Target, an O-methyltransferase: MTPGGEHLDPAATWDAVDAYFAPLVGEDDVLAAASARARAAGLPEIQVSPAQGRLLQLLALATGARRVLEVGTLGGYSTIWLARALPPDGVLVTCEIDAAHAAVARESLAEAGLAGVADVVLGPAANTLRRLVDEGVEPFDLVFVDADKPSNPVYLDLAVRLSRPGTLVVVDNTVRGGAVADAESTDPNVLGVRDMVDRIVADPRLDATAVQTVGSKGYDGFVLARVR

Starting binder, a 116-residue nanobody: QLQLVESGGGLVQAGGSLRLSCTASGSARIMGWFRQGPGKEREFVAVIVIEDGSTYYVDSVKGRFTISRDNAKNTLYLQMNSLKSEDTAVYYCAALGTHTQYTRYWGKGTRVTVSS

Modelled complex:
Amino acid sequence: MTPGGEHLDPAATWDAVDAYFAPLVGEDDVLAAASARARAAGLPEIQVSPAQGRLLQLLALATGARRVLEVGTLGGYSTIWLARALPPDGVLVTCEIDAAHAAVARESLAEAGLAGVADVVLGPAANTLRRLVDEGVEPFDLVFVDADKPSNPVYLDLAVRLSRPGTLVVVDNTVRGGAVADAESTDPNVLGVRDMVDRIVADPRLDATAVQTVGSKGYDGFVLARVR
Amino acid sequence: QLQLVESGGGLVQAGGSLRLSCTASGSARIMGWFRQGPGKEREFVAVIVIEDGSTYYVDSVKGRFTISRDNAKNTLYLQMNSLKSEDTAVYYCAALGTHTQYTRYWGKGTRVTVSS
Repeated sequence: MTPGGEHLDPAATWDAVDAYFAPLVGEDDVLAAASARARAAGLPEIQVSPAQGRLLQLLALATGARRVLEVGTLGGYSTIWLARALPPDGVLVTCEIDAAHAAVARESLAEAGLAGVADVVLGPAANTLRRLVDEGVEPFDLVFVDADKPSNPVYLDLAVRLSRPGTLVVVDNTVRGGAVADAESTDPNVLGVRDMVDRIVADPRLDATAVQTVGSKGYDGFVLARVR
Repeated sequence: QLQLVESGGGLVQAGGSLRLSCTASGSARIMGWFRQGPGKEREFVAVIVIEDGSTYYVDSVKGRFTISRDNAKNTLYLQMNSLKSEDTAVYYCAALGTHTQYTRYWGKGTRVTVSS
């Protein structure tokens, strides 16, 4: 028997496994078109993978989410997965700072039949979230944080203030290819994630874990927290 | 409690025009029109984003339908031109409410019948 140290290209294996599971994930033409529209408009291709989008949808379904908050819309790919999980009276609020990205996302949401479900709010996310707090909006059931990482500590604080007991908060891109473990890092993205993690560890209102992921988008992961 | 009252439905000949109206009792972030044809699921038709006035349409109505809003009357319109038998449906006004009551509201619907 050959040890597990044989010459396997991990990236090729991850791609093959993602391809094997693609029919189970069930990305449809509407979702594929959203990715194509974003690419044609010159948006960066940094949206969640189909499998990650499906995971978000399943989390929303499993928790019975009716109100979802997303920080970082980009072209609306994850927004579609999340919005499809909502009941007829559900709402999704998604924050996007870039006007061109917001326009692409709104177009893709319209093509998906979700323009009346998801509200793309243009502007700096911290400003939008503070305004929602000040207005006393009803709490969200699920929060997905997927924007600039240096601001993660701010986004986490505002997300908790917009939550109720039982709310799930998912923070994407928190493993950073393993760089999150480097205590000597000066990368602002790593520092933002590490600061957020320190705050979660110290916060008795939060139960949390981290999940490392591999796949067609490489090595990363996310933090999953629940508000007590 | 956002209330939506539609009007303007009726019987119209193919190739004709009809204008639907929807009066809202309060503020909304997004307003729009959906429709449900015989034996079909409810489908998106058109929306307007109140903040900046941008509009979005399903492909099958682009160039024929125009969504607009009268701010003074708090009224949403759908101008439907070059109507086809496929446009026969119950048309529903929909709105996403204000931030404090961030929920989706529906009107009771108004019937449009396009005869050949």

The site combines target strand residues, including R67, V91, V93 and D119, with a helical face bearing R106, E107 and A110, the loop around A115, and the region around E135. Numbering is sequential along each chain and follows no antibody scheme. All structures and effects on binding are computational judgments of a modelled interface, not measurements. Each variant is built on and compared with the reference, the best design up to that point.

## Variant 1: D52Q

The D52Q variant's predicted grip on the target is far looser than before. Binder D52 forms a salt bridge with R106 on the target helix, whereas the glutamine variant cannot be placed reliably on the target. Glutamine is longer and uncharged, so loss of the charge pair is a plausible cause. The starting design remains the reference.

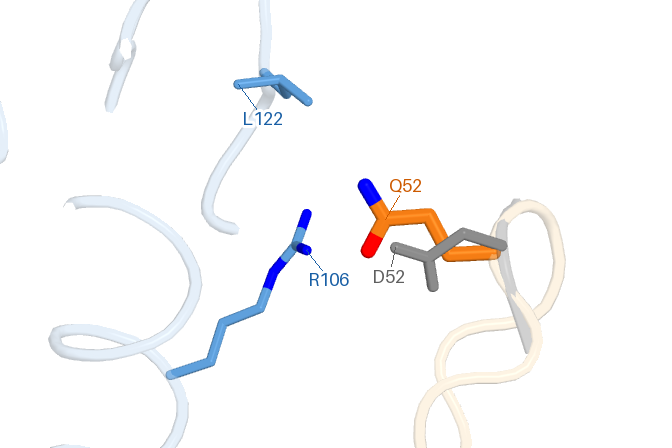
D52Q, laid onto the earlier design's pose near target R106 and L122, with the old side chain gray, the new one orange and target residues blue. The close-ups each come from a single predicted structure, whose polar contacts are dashed; a bond that most other predictions lack is treated as absent in the text.

## Variant 2: Y102R

With Y102R, the binder's computed affinity falls sharply. Binder Y102 rests against target strand residues V91, V93 and D119, hydrogen-bonds to D119, and bonds through its backbone to target R67. The variant has no trustworthy binding geometry. A charged side chain probably suits this partly nonpolar surface poorly, despite the nearby aspartate, and Y102 stays.

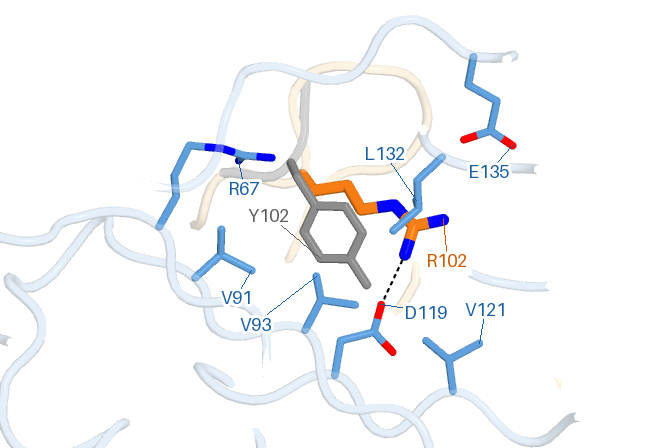
Y102R with target R67, V91, V93, D119, L132 and E135.

## Variant 3: T100K

The expectation is that T100K strengthens binding. Binder T100 only grazes target E135, V137 and E138, and lysine is similarly peripheral, brushing E135 and V137. Elsewhere, binder Y102 gains contact with target L132 and binder R104 bonds to the target G116 backbone, while binder T103 loses its bond to the target D89 backbone. These shifts may contribute, as may attraction between lysine and the nearby glutamates. T100K is carried forward.

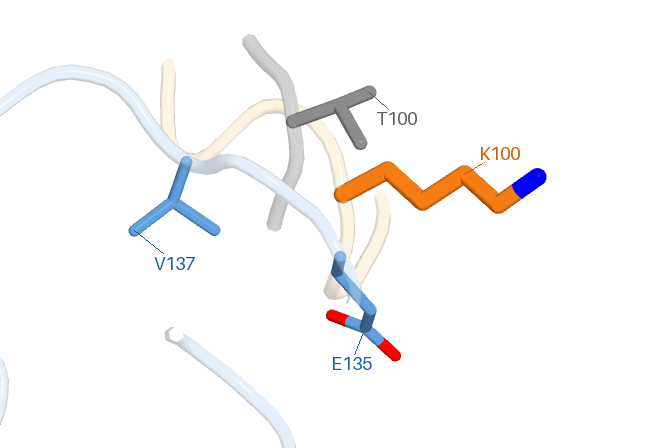
T100K with target E135 and V137.

## Variant 4: Y102R

For Y102R in the K100 background, the predicted outcome is a large loss of affinity. Binder Y102 here lies against target V93, D119 and L132, with its hydrogen bonds to R67 and D119 intact. Arginine again leaves the complex uncertain, consistent with a cost for placing charge among nonpolar side chains. The reference is unchanged.

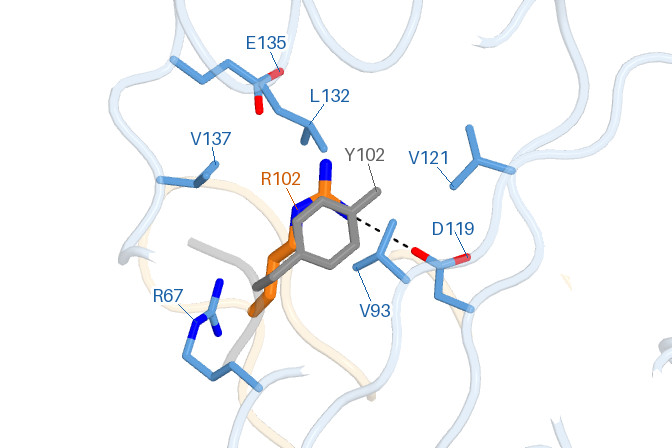
Y102R with target R67, V93, D119, L132, E135 and V137.

## Variant 5: H99G

For the H99G variant, the modelled strength of binding grows substantially. In the reference, binder H99 makes only glancing contact with target V137, and glycine merely skirts E135 and V137. The new interactions lie farther along the binder: T103 regains its bond to the target D89 backbone, R104 meets D89, and W106 bonds to the target P88 backbone. Glycine's small size and backbone freedom may let this binding loop settle more favorably. H99G joins the reference.

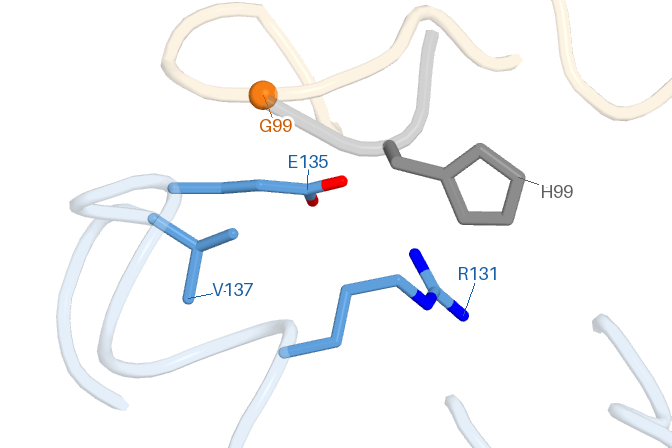
H99G with target R131, E135 and V137.

## Variant 6: E51D

The E51D variant's computed hold on the target is about as tight as before. Binder E51 forms a salt bridge with target R106 in the reference, while the shorter aspartate makes no persistent contact. That bridge therefore appears dispensable, at least when the negative charge is preserved. E51 is retained.

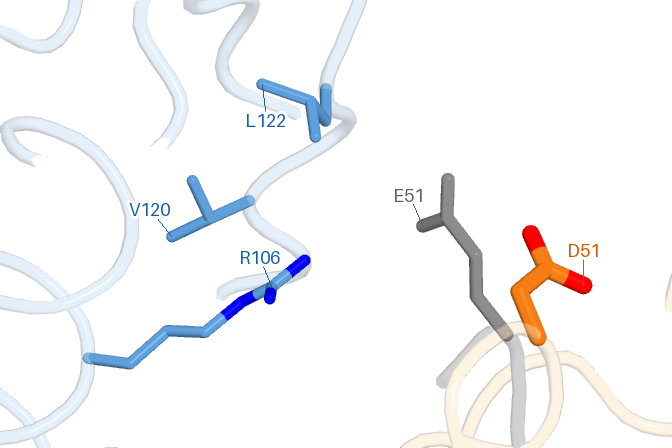
E51D with target R106, V120 and L122.

## Variant 7: Y102D

When the binder is modified by Y102D, its predicted affinity drops steeply. Binder Y102 now lies against target V93, L132 and V137 as well as D119, and the aspartate variant yields no dependable arrangement of the complex. A short carboxylate would cover the nonpolar residues poorly and could repel target D119. The change is set aside.

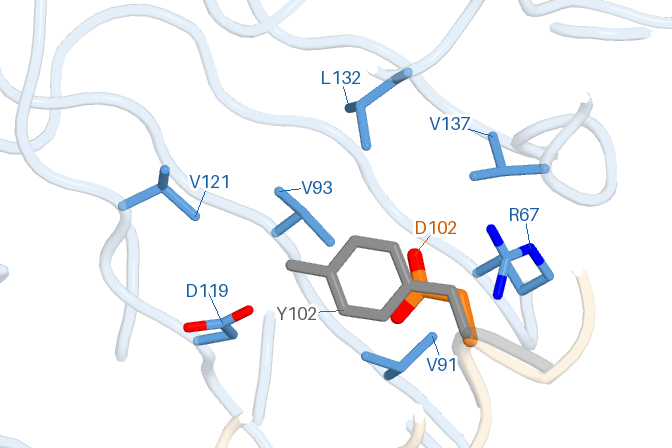
Y102D with target R67, V93, D119, L132 and V137.

## Variant 8: R29H

R29H is expected to weaken binding. Binder R29 lies against target D119 and forms a salt bridge with it, although it also sits near the positive target R131. Histidine, shorter and mostly neutral, scarcely reaches D119. The backbones of binder K100 and Q101 gain bonds to target E138 and R67, respectively, while binder W106 loses its bond to target P88. The lost salt bridge probably outweighs the gains, and R29 stays.

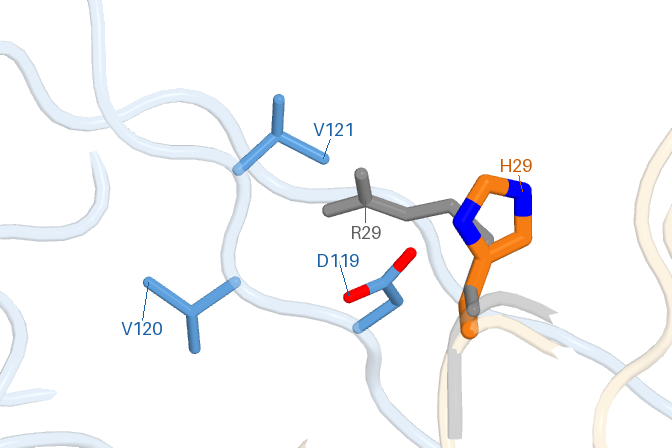
R29H with target D119, V120 and V121.

## Variant 9: E51F

The computed outcome of E51F is a large loss of affinity. The salt bridge from binder E51 to target R106 disappears, and phenylalanine finds no lasting partner. Because aspartate loses the same bridge without penalty, the contacts alone do not explain the result. Removing the negative charge or introducing a hydrophobic group may be what matters. The reference keeps E51.

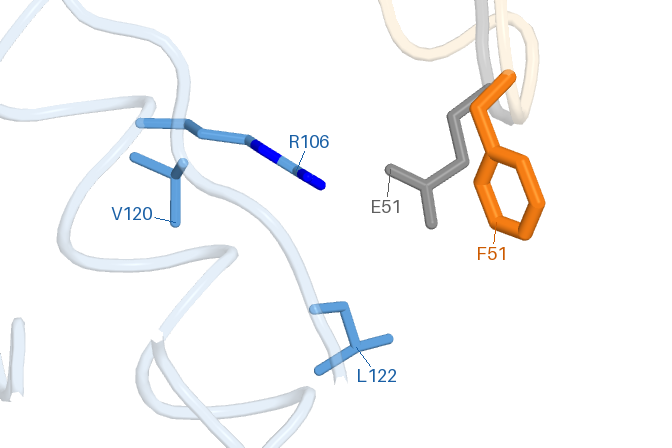
E51F with target R106, V120 and L122.

## Variant 10: R104F

For the R104F variant, predicted binding strength grows. Binder R104 contacts target loop residues D89, G116 and V117 and bonds to the G116 backbone. Phenylalanine gives up that bond and the D89 contact, but lies against G116, V117 and strand residue V91, a nonpolar patch that plausibly prefers an aromatic ring.

The backbones of binder K100 and Q101 also gain bonds to target E138 and R67, respectively. Binder L96 loses its packing against target V91, as does binder Y102 against target D119. R104F is carried forward.

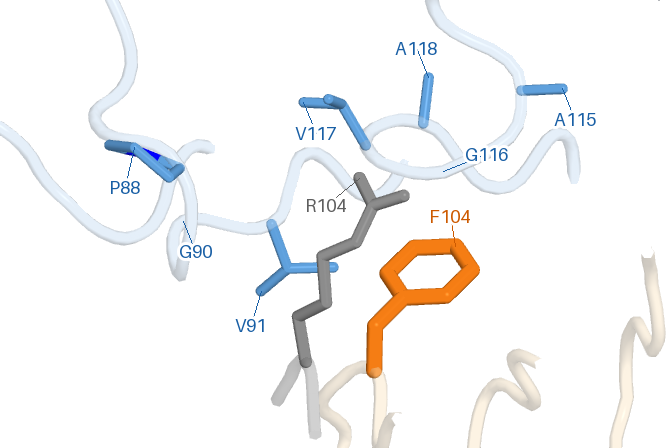
R104F with target P88, V91, G116 and V117.

## Variant 11: E51L

The E51L variant's modelled grip is much looser than that of the reference. Leucine loses the salt bridge to target R106 and makes no stable contact of its own, while binder R29 now lies near target R131 instead of R106. Together with E51D and E51F, this suggests that binder position 51 favors an acidic, or at least polar, side chain. The change is not kept.

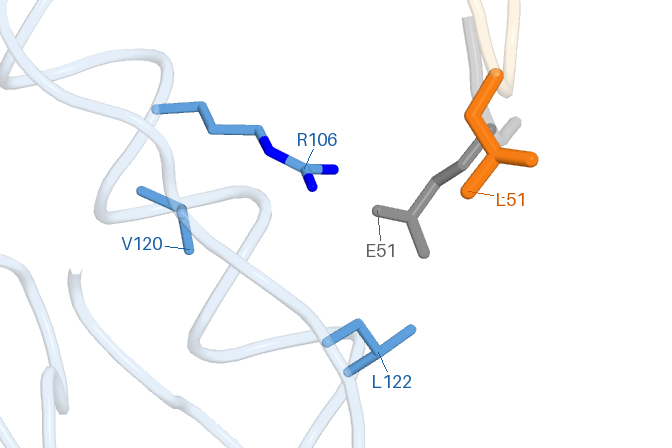
E51L with target R106, V120 and L122.

## Variant 12: V49Y

With V49Y, the binder's predicted affinity rises. Both valine and tyrosine sit against target R106, so the gain is not explained by a new partner. The broader aromatic ring may cover more of the arginine or form a cation–π interaction with it. V49Y enters the reference.

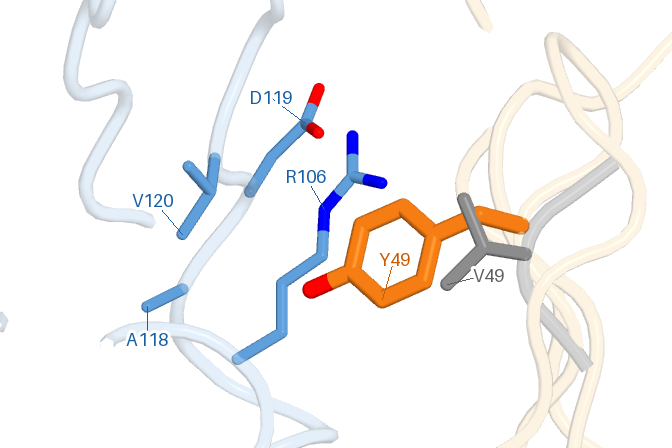
V49Y with target R106, A118, D119 and V120.

## Variant 13: I30H

The prediction is that I30H leaves binding essentially unchanged. Binder I30 rests against target D119. Histidine preserves that contact and adds hydrogen bonds to D119 and the target A115 backbone. The cost of stripping water from these polar groups may cancel the benefit, and I30 is retained.

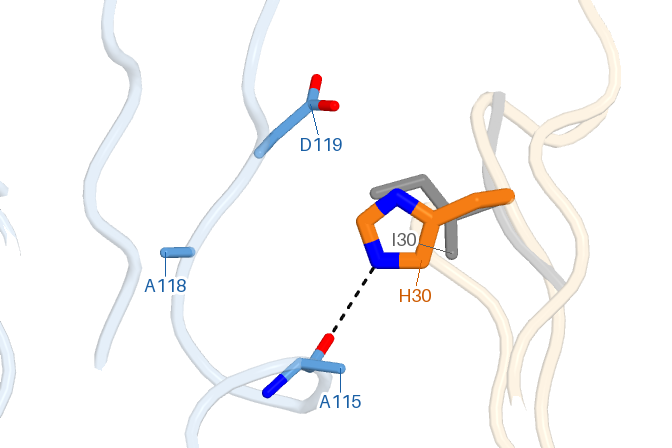
I30H with target A115, A118 and D119.

## Variant 14: Y102L

For Y102L, the computed outcome is no appreciable change in affinity. Binder Y102 contacts target V93, L132 and V137 and hydrogen-bonds to R67 and D119. Leucine lacks those bonds and instead nestles against target R67, V137 and F140. Binder E51 gains contact with target L122, binder Q101 trades its bond to R67 for contact with target E138, and binder R29 no longer lies close to target R106. Alternative packing apparently compensates for the tyrosine's interactions, but the reference keeps Y102.

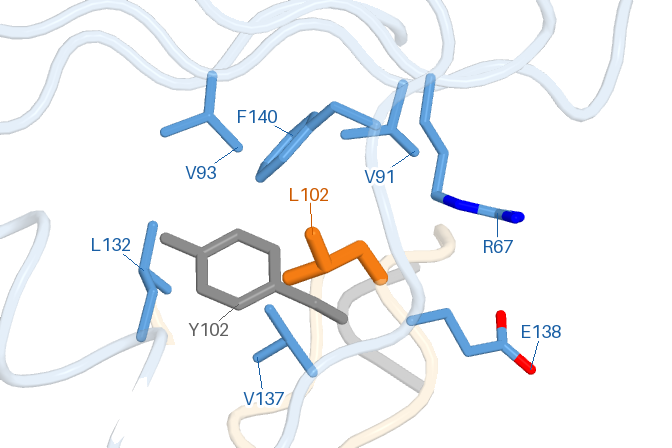
Y102L with target R67, V93, L132, V137 and F140.

## Variant 15: Y102R

For Y102R in the current reference, the predicted strength of binding shrinks greatly. Arginine forms a salt bridge with target E135, but forfeits the tyrosine's contacts with target V93, L132 and V137 and its bonds to R67 and D119. Binder K100 gains contact with target G136, while binder F104 loses target V91. The new charge pair seems a poor substitute for nonpolar packing, and the reference stands.

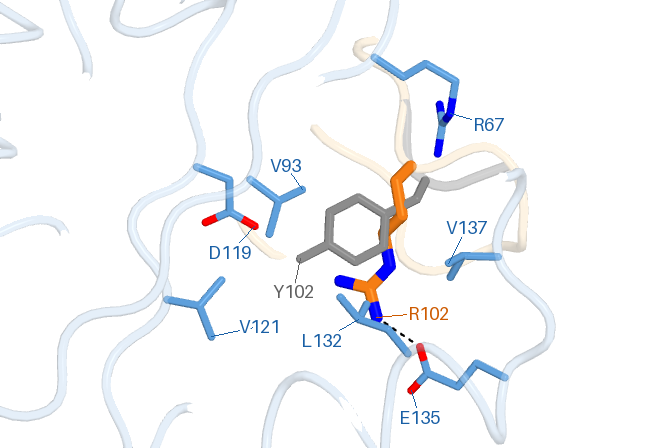
Y102R with target R67, V93, D119, L132, E135 and V137.

## The best design and the target's preferences

The best design is variant 12, which carries V49Y/H99G/T100K/R104F. It is predicted to bind far better than the starting nanobody, and its interface is modelled with confidence.

Final sequence: QLQLVESGGGLVQAGGSLRLSCTASGSARIMGWFRQGPGKEREFVAVIYIEDGSTYYVDSVKGRFTISRDNAKNTLYLQMNSLKSEDTAVYYCAALGTGKQYTFYWGKGTRVTVSS

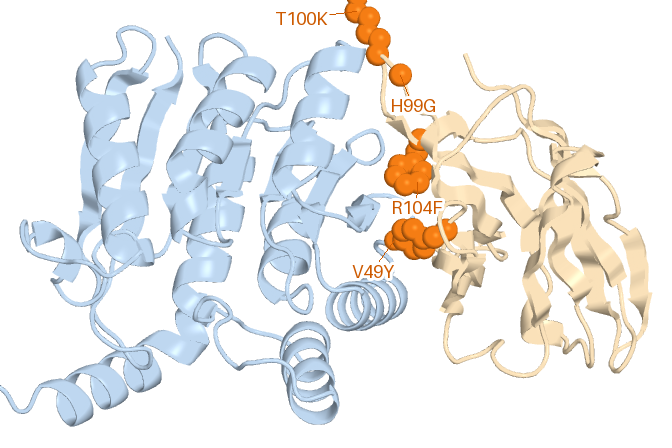
The whole final complex, with the target pale blue, the binder pale orange and the side chains that differ from the start as orange spheres.

The predictions favor a binder that matches charges along the target's helical face and at D119, and covers its nonpolar patches with hydrophobic side chains. Around target R106, they favor acidic residues at binder positions 51 and 52 and tyrosine at 49. Target D119 is better served by arginine than by histidine at binder position 29. Binder position 102 does best with a sizeable uncharged residue, tyrosine or leucine, near target V137, and position 104 with phenylalanine against target V91, G116 and V117. In the same binder loop, glycine at 99 and lysine at 100 are favored despite little side-chain contact.

The predictions argue against arginine or aspartate at binder position 102, hydrophobic residues at 51, and giving up the salt bridges at 29 and 52. Added hydrogen bonds or salt bridges do not by themselves improve predicted binding, particularly when they displace nonpolar packing.